The target is chitooligosaccharide deacetylase from Alphaproteobacteria.

Target sequence: MKSSERDFVGYGKTPPNSNWPNKSKLAINFVINVEEGSEYSPLLGDKNSETGLSEVPGGRHLENQRDLAIESIYEYGSRVGFWRLTKVFEKHNIPHTFFVCALTLLQNKEICKYIKNSPNDICCHGYRWEEHYKLKKNQEEKNIKKAFDLILKLTNKHAKGWYCRYAPSENTRKLLVKNGNFLYDSDSYNDDLPFWVKVNKKKHLVIPYSLDTNDVHFKLPSGFSGSNQFYEYICDSINYLYKEGSHKPKMLNIGLHPRLIGRPGRMIAIEKIIKHIKSLDKIWICKREDIAKHWIKNF

Starting minibinder: DTDDFFGKDKDGEEVYVMLYPYKGDEARVIIYVDDGRKIRYRVKDVKDMDDAKSKVKELLKNYTIDEIEEKLEPY

A model of the two together, with the target as the first chain:
Amino acid sequence: MKSSERDFVGYGKTPPNSNWPNKSKLAINFVINVEEGSEYSPLLGDKNSETGLSEVPGGRHLENQRDLAIESIYEYGSRVGFWRLTKVFEKHNIPHTFFVCALTLLQNKEICKYIKNSPNDICCHGYRWEEHYKLKKNQEEKNIKKAFDLILKLTNKHAKGWYCRYAPSENTRKLLVKNGNFLYDSDSYNDDLPFWVKVNKKKHLVIPYSLDTNDVHFKLPSGFSGSNQFYEYICDSINYLYKEGSHKPKMLNIGLHPRLIGRPGRMIAIEKIIKHIKSLDKIWICKREDIAKHWIKNF
Amino acid sequence: DTDDFFGKDKDGEEVYVMLYPYKGDEARVIIYVDDGRKIRYRVKDVKDMDDAKSKVKELLKNYTIDEIEEKLEPY
């Protein structure tokens, strides 16, 4: 079924009480995007080299040529940033979720092994870091199956969620439900709580993602000029939702990319954010699968 | 249109194979070996991606990864 209908109402002015565990006033999900080595590249048969989410000024577009500067910046995320970030999360015992592009697990076996042995969950971020709205329907369905199967083979874990690079196709959600492998998708940015939709007369869970509380803003024109701005914005978001949480507890996503947040000048913000969170009582720092299971059980 | 499969070489070494078309009559192939090796080579004179896939499967059936690496030059 193709959904062309928009829902401007959602829960309206009376959202449900989420009843998070331990009467928590806010659920916080940290996301680590694992994309490096699956981006557009002539080495993978692509026409164009990747241009997104890098330190290279000017956003150049190289056809049929490798962009060695972009390649090395992505490698930094895999070689250095991933380990710097996960070390901080381990130090502070922070639950999180990996958004995994399946092919990335073949590019770095040490990262694959880490994710396999981690108590933290996997959300499938596609086969590659590619734009699904550009794919033909049959190719999109094939890539969804390949992504799930490859992640399972390499990690022995079922990816319980799905998230596209920015924009799904009009077919993506239908294809996810058709295959029946996922508890939820995050291909929506429209709420601070999970919600149910109908797809071909079946219930399907949506756990919205957020791009404002995301380190991509280090690379956007009007984004963060330094780690303090990221820290302040995240803390303002936490404090506002925490205040609402006295009556209607919500959730917050904090999305991170090893090649972005993993730079030394940015990583300090993560340490400070964690310290701020730990200074508050009744915060549920959780895996995305924990949110999904809670909503499935209670709503 | 890319294609892929899981397979094993002659001695049972597990691999993941990715293929993509190149210049109409060739397929470019990446063999990801479980030990971390990445082997790139090309299959010439292919009719389509199904033909390319069959040729790679036949190669894996008859040779070990070490023999494939030694026999074929990277592109």

Structures and outcomes alike are computational: prediction, not experiment, decides each verdict.

## Candidate 1

The replacements are T2F, Y20F, V33M and G36L. Binder Thr2 hydrogen-bonds to target Lys146, Tyr20 rests on the target loop at Leu44 and Gly45, and Val33 and Gly36 graze target Lys109.

Honestly, the prediction looks like a large step backward. No reliable pose emerges, so contacts cannot identify the cause. The start remains the working design.

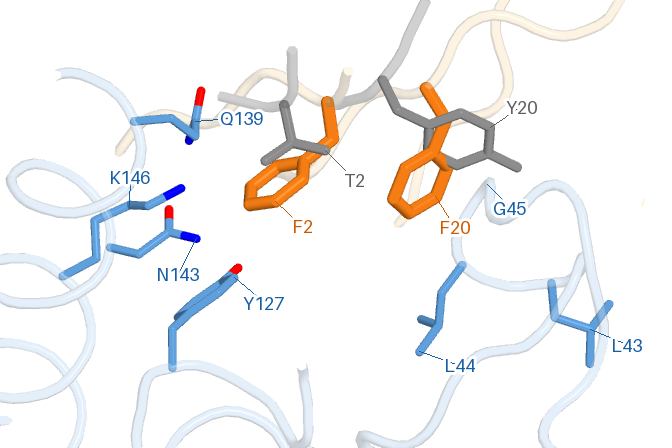
Y20F and T2F near target Leu44, Gly45 and Lys146, with old side chains gray, new ones orange and target residues blue. In every panel, a dashed line is a polar contact in that particular model; only those that persist from model to model count as bonds in the text.

## Candidate 2

F6Y and Y16R alter the first two strands. Phe6 lies against target Leu150 and Lys153, while Tyr16 touches target Leu106 and Leu150 and hydrogen-bonds to Tyr127.

Should these be adopted, the target is predicted to be held far more weakly, so both are dropped. The binder's placement becomes uncertain, perhaps because arginine brings charge among leucines.

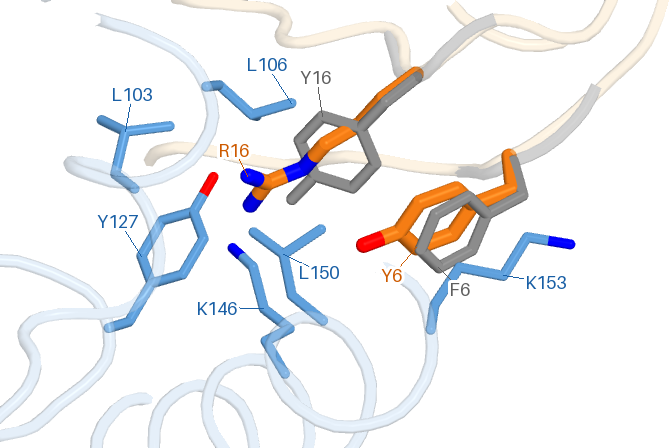
Y16R and F6Y laid onto the earlier pose, near target Leu106, Tyr127, Leu150 and Lys153.

## Candidate 3

This candidate combines F6W, Y20F, R40Y and K71L. Phe6 meets target Leu150 and Lys153, Tyr20 covers target Leu44 and Gly45, and Arg40 touches target Leu43 and hydrogen-bonds to its backbone. Lys71, on a binder helix, has no lasting contact.

When modeled, the complex is stabilized, and all four enter the working design. Trp6 and Phe20 keep their predecessors' partners, while Tyr40 only brushes Leu43. Binder Tyr75 now bonds to that backbone, Met18 gains target Leu103 and Tyr127, and Tyr16 loses target Leu150. Better nonpolar packing may explain the gain, but no replacement is isolated.

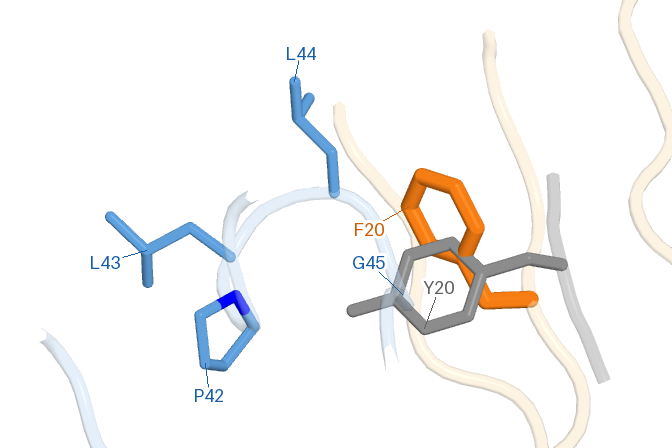
Y20F beside the target loop from Pro42 to Gly45.

## Candidate 4

I30V and Y32F sit on the third strand. Ile30 skims target Leu43 and Leu44; Tyr32 lies on target Leu103 and Leu106 and hydrogen-bonds to Gln107.

The mutant looks like an improvement in the prediction, and both replacements carry forward. Phe32 gives up the hydrogen bond but packs against Leu103, Leu106 and Gln107. Val30 grazes target Leu43, against which binder Tyr40 now settles. A plain ring may suit this leucine-rich helix, or the smaller valine may let its neighbors fit better.

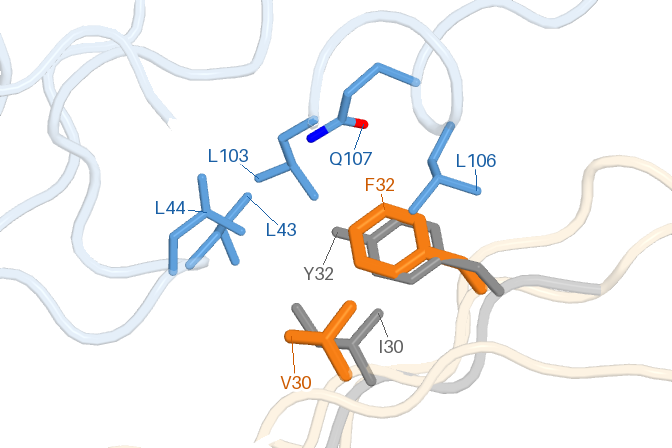
Y32F and I30V with target Leu43, Leu44, Leu103, Leu106 and Gln107.

## Candidate 5

K8R changes the first strand and G24D a loop. Neither old residue has a steady partner on the target.

Should the pair be adopted, the target is expected to be held about equally tightly. The new residues make no steady contact either, which probably explains the tie. The working design stays as it is.

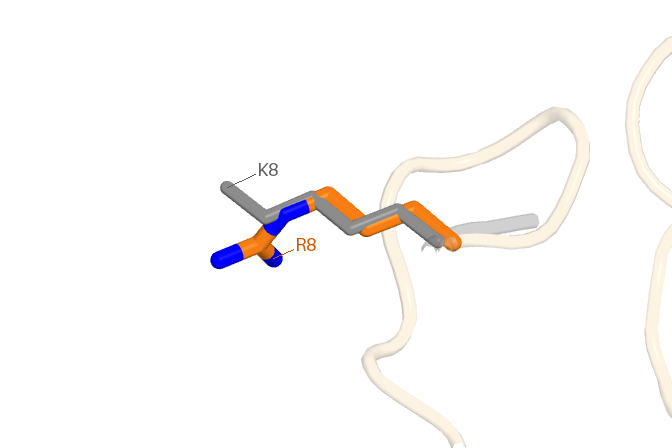
K8R, with no target residue near enough to draw.

## Candidate 6

The replacements are D4L, E14D, D34W and Y40L. Asp4 and Glu14 form salt bridges with target Lys146 and Lys153, respectively. Asp34 brushes target Lys109, and Tyr40 leans on target Leu43.

In the model, the complex is severely destabilized, and the set is discarded. There is no trustworthy pose to inspect. Removing one carboxylate and shortening the reach of another could disrupt the lysine pairings, though the other replacements may contribute.

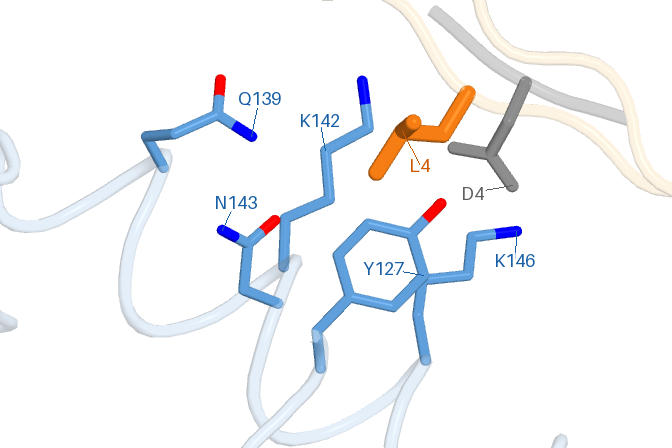
D4L near target Tyr127, Lys142 and Lys146.

## Candidate 7

Y16H, F32I, V33S and Y40H arrive together. Tyr16 contacts target Leu106 and Tyr127, hydrogen-bonding to the latter, and Phe32 covers target Leu103, Leu106 and Gln107. Val33 skims target Lys109, and Tyr40 meets target Leu43.

This looks like a major predicted setback, and nothing is kept. The binder finds no convincing placement. Shrinking three aromatic side chains plausibly removes too much of the surface that covers the target's leucines.

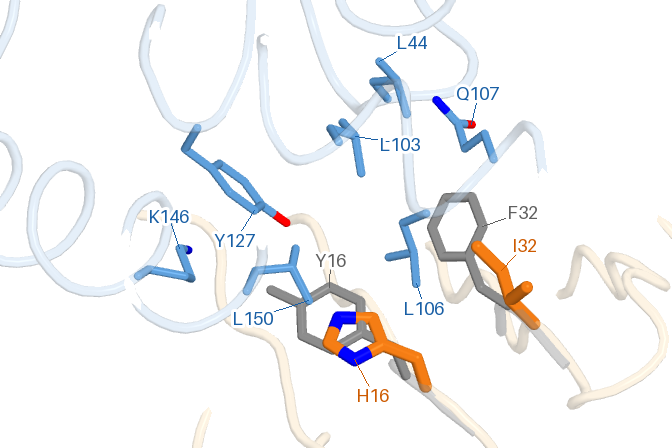
F32I and Y16H with target Leu103, Leu106, Gln107 and Tyr127.

## Candidate 8

D4Y and E14V replace the acidic strand residues that pair with target Lys146 and Lys153.

Should they be adopted, the predicted hold on the target is weaker, so the working design stands. Tyr4 still rests on Lys146, but Val14 has no steady partner, both salt bridges vanish, and binder Met18 loses target Tyr127. Packing alone apparently cannot substitute for charge pairing along this target helix.

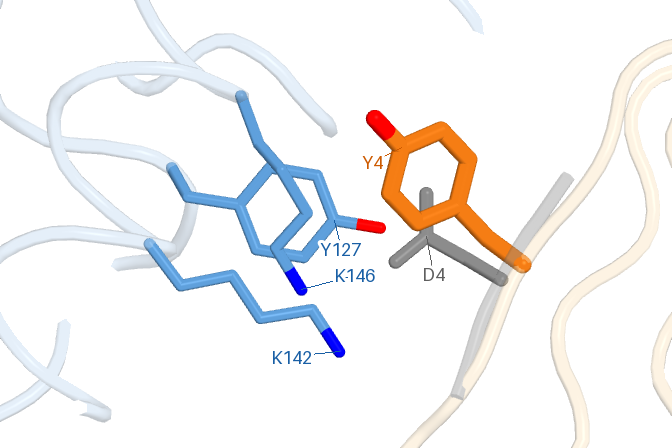
D4Y beside target Tyr127, Lys142 and Lys146.

## Candidate 9

D3E and R42K preserve charge on the first and fourth strands, at positions with no lasting target contact.

When the pair is modeled, the complex is stabilized, and both join the working design. Neither new residue engages the target steadily. Elsewhere, Phe20 gains target Leu43 and Lys38 settles against target Gln107, while Met18 loses target Tyr127. The effect may be indirect; the contacts do not clearly explain it.

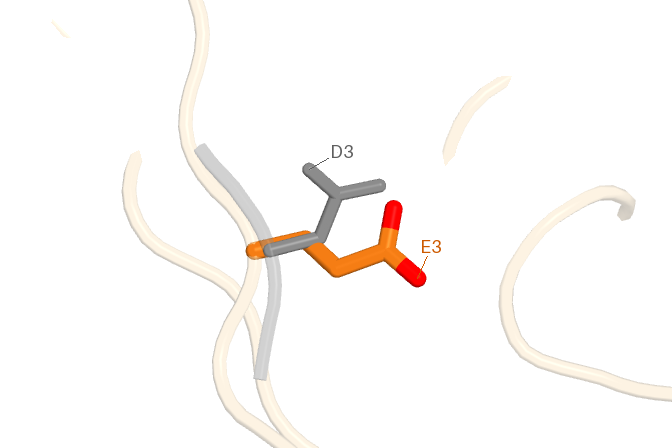
D3E, with no target residue within drawing range.

## Candidate 10

The replacements are T2I and Y16K. Thr2 now grazes target Leu44, while Tyr16 sits on target Leu106 and hydrogen-bonds to Tyr127.

Honestly, the computed result looks like a long step backward, and both are dropped. Ile2 makes only glancing contacts. Lys16 still reaches Leu106 but lacks the bond to Tyr127, which binder Asp4 picks up. The likely problem is a flexible, charged chain replacing a ring beside a nonpolar patch, although T2I is not ruled out.

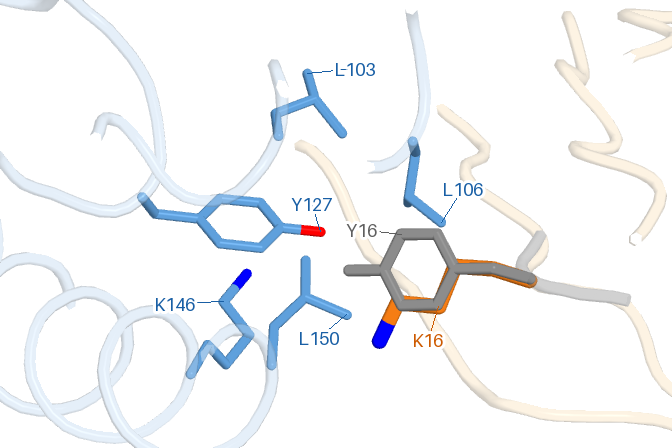
Y16K among target Leu103, Leu106, Tyr127 and Leu150.

## Candidate 11

This candidate carries D4E, Y16H, D34S and Y40N. Asp4 pairs with target Lys146, Tyr16 engages target Leu106 and Tyr127, Asp34 skims target Lys109, and Tyr40 touches target Leu43.

With these adopted, the target is expected to be held much more weakly, so none carries forward. No dependable pose results. Smaller polar residues in place of the tyrosines may leave the target's leucines poorly covered.

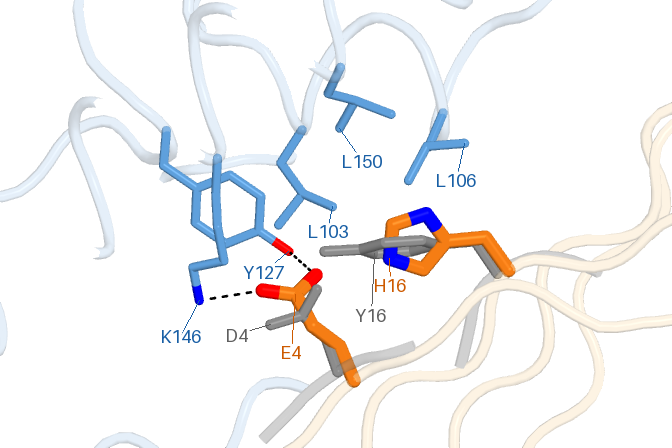
Y16H and D4E near target Leu106, Tyr127 and Lys146.

## Candidate 12

Y16E and F20G change the second strand, where Tyr16 meets target Leu106 and Tyr127 and Phe20 spans target Leu43 to Gly45.

The modeled complex is greatly destabilized, and the working design is unchanged. The binding geometry is unresolved. Glycine offers the loop no side chain and glutamate puts charge beside leucine, so either could be responsible.

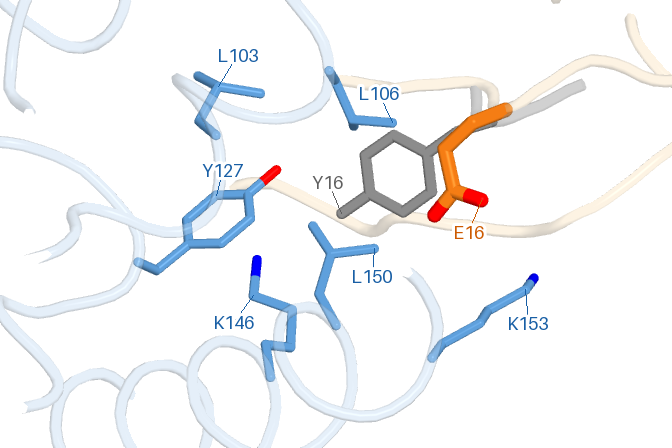
Y16E with target Leu103, Leu106, Tyr127 and Leu150.

## Candidate 13

The set is D4E, E14R, V30A and F32Y. Asp4 and Glu14 pair with target Lys146 and Lys153, Val30 brushes target Leu43 and Leu44, and Phe32 lies across target Leu103, Leu106 and Gln107.

The mutant looks far worse in the prediction and is set aside. Glu4 keeps its salt bridge and Tyr32 regains the hydrogen bond to Gln107, but Ala30 loses touch and Phe20 leaves target Leu43. Arg14 places positive charge next to Lys153, making repulsion the leading suspect.

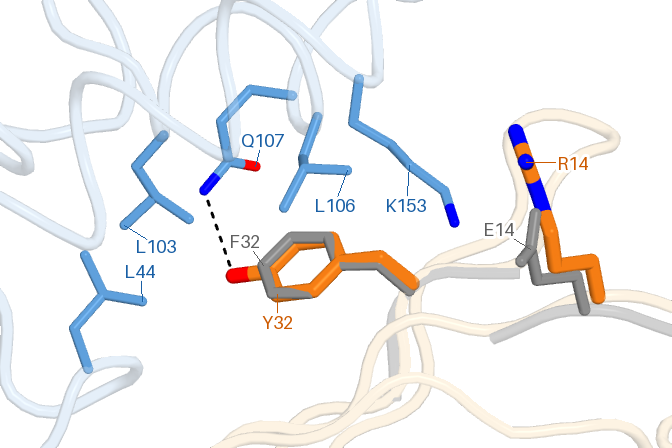
F32Y and E14R with target Leu103, Leu106, Gln107 and Lys153.

## Candidate 14

E14M replaces the salt-bridge partner of target Lys153, and F20M replaces the ring over target Leu43, Leu44 and Gly45.

Should both be adopted, the predicted grip is far weaker, so neither is kept. Met14 has no steady contact, and Met20 misses Leu43. Binder Tyr16 loses its hydrogen bond to target Tyr127. New bonds from Thr2 to target Lys146 and from Asp4 to target Tyr127 seem unable to offset the lost charge pair and ring.

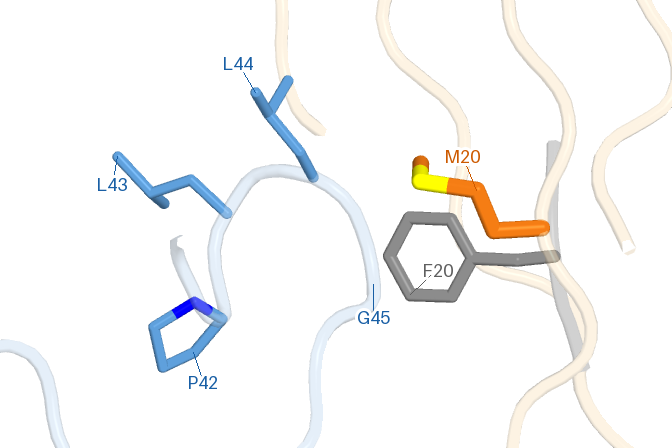
F20M against target Pro42, Leu43, Leu44 and Gly45.

## The resulting design

The best design carries D3E, F6W, Y20F, I30V, Y32F, R40Y, R42K and K71L. It is predicted to be far better than the start, with a confidently modeled interface.

Final sequence: DTEDFWGKDKDGEEVYVMLFPYKGDEARVVIFVDDGRKIYYKVKDVKDMDDAKSKVKELLKNYTIDEIEELLEPY

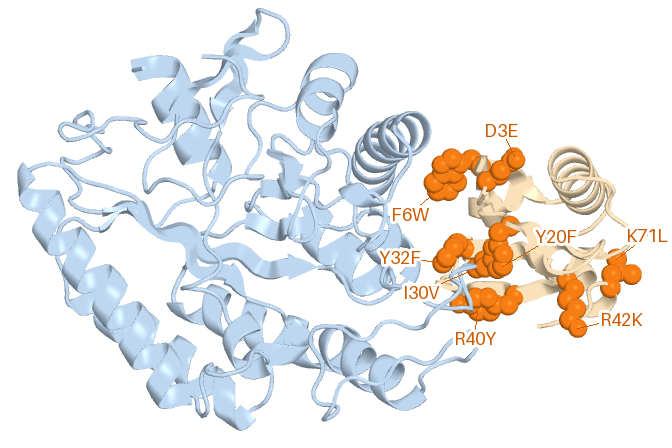
The final complex, with the target pale blue, the binder pale orange and side chains that differ from the start as orange spheres.

The predictions favor an aromatic binder face over the target's leucines: Tyr16 on Leu106 with a hydrogen bond to Tyr127, Phe32 on Leu103, Leu106 and Gln107, and Trp6 on Leu150 and Lys153. Binder Met18 and Lys38 add support at target Leu103 and Gln107, while Phe20, Tyr40 and Tyr75 cover the target loop around Leu43. They also favor acids at binder positions 4 and 14, opposite target Lys146 and Lys153.

The changes to avoid are removing those acids, placing positive charge at 14, replacing Tyr16 with histidine or a charged residue, and giving up the rings at 20, 32 or 40. Every candidate combines replacements, so these preferences for individual positions remain inferences.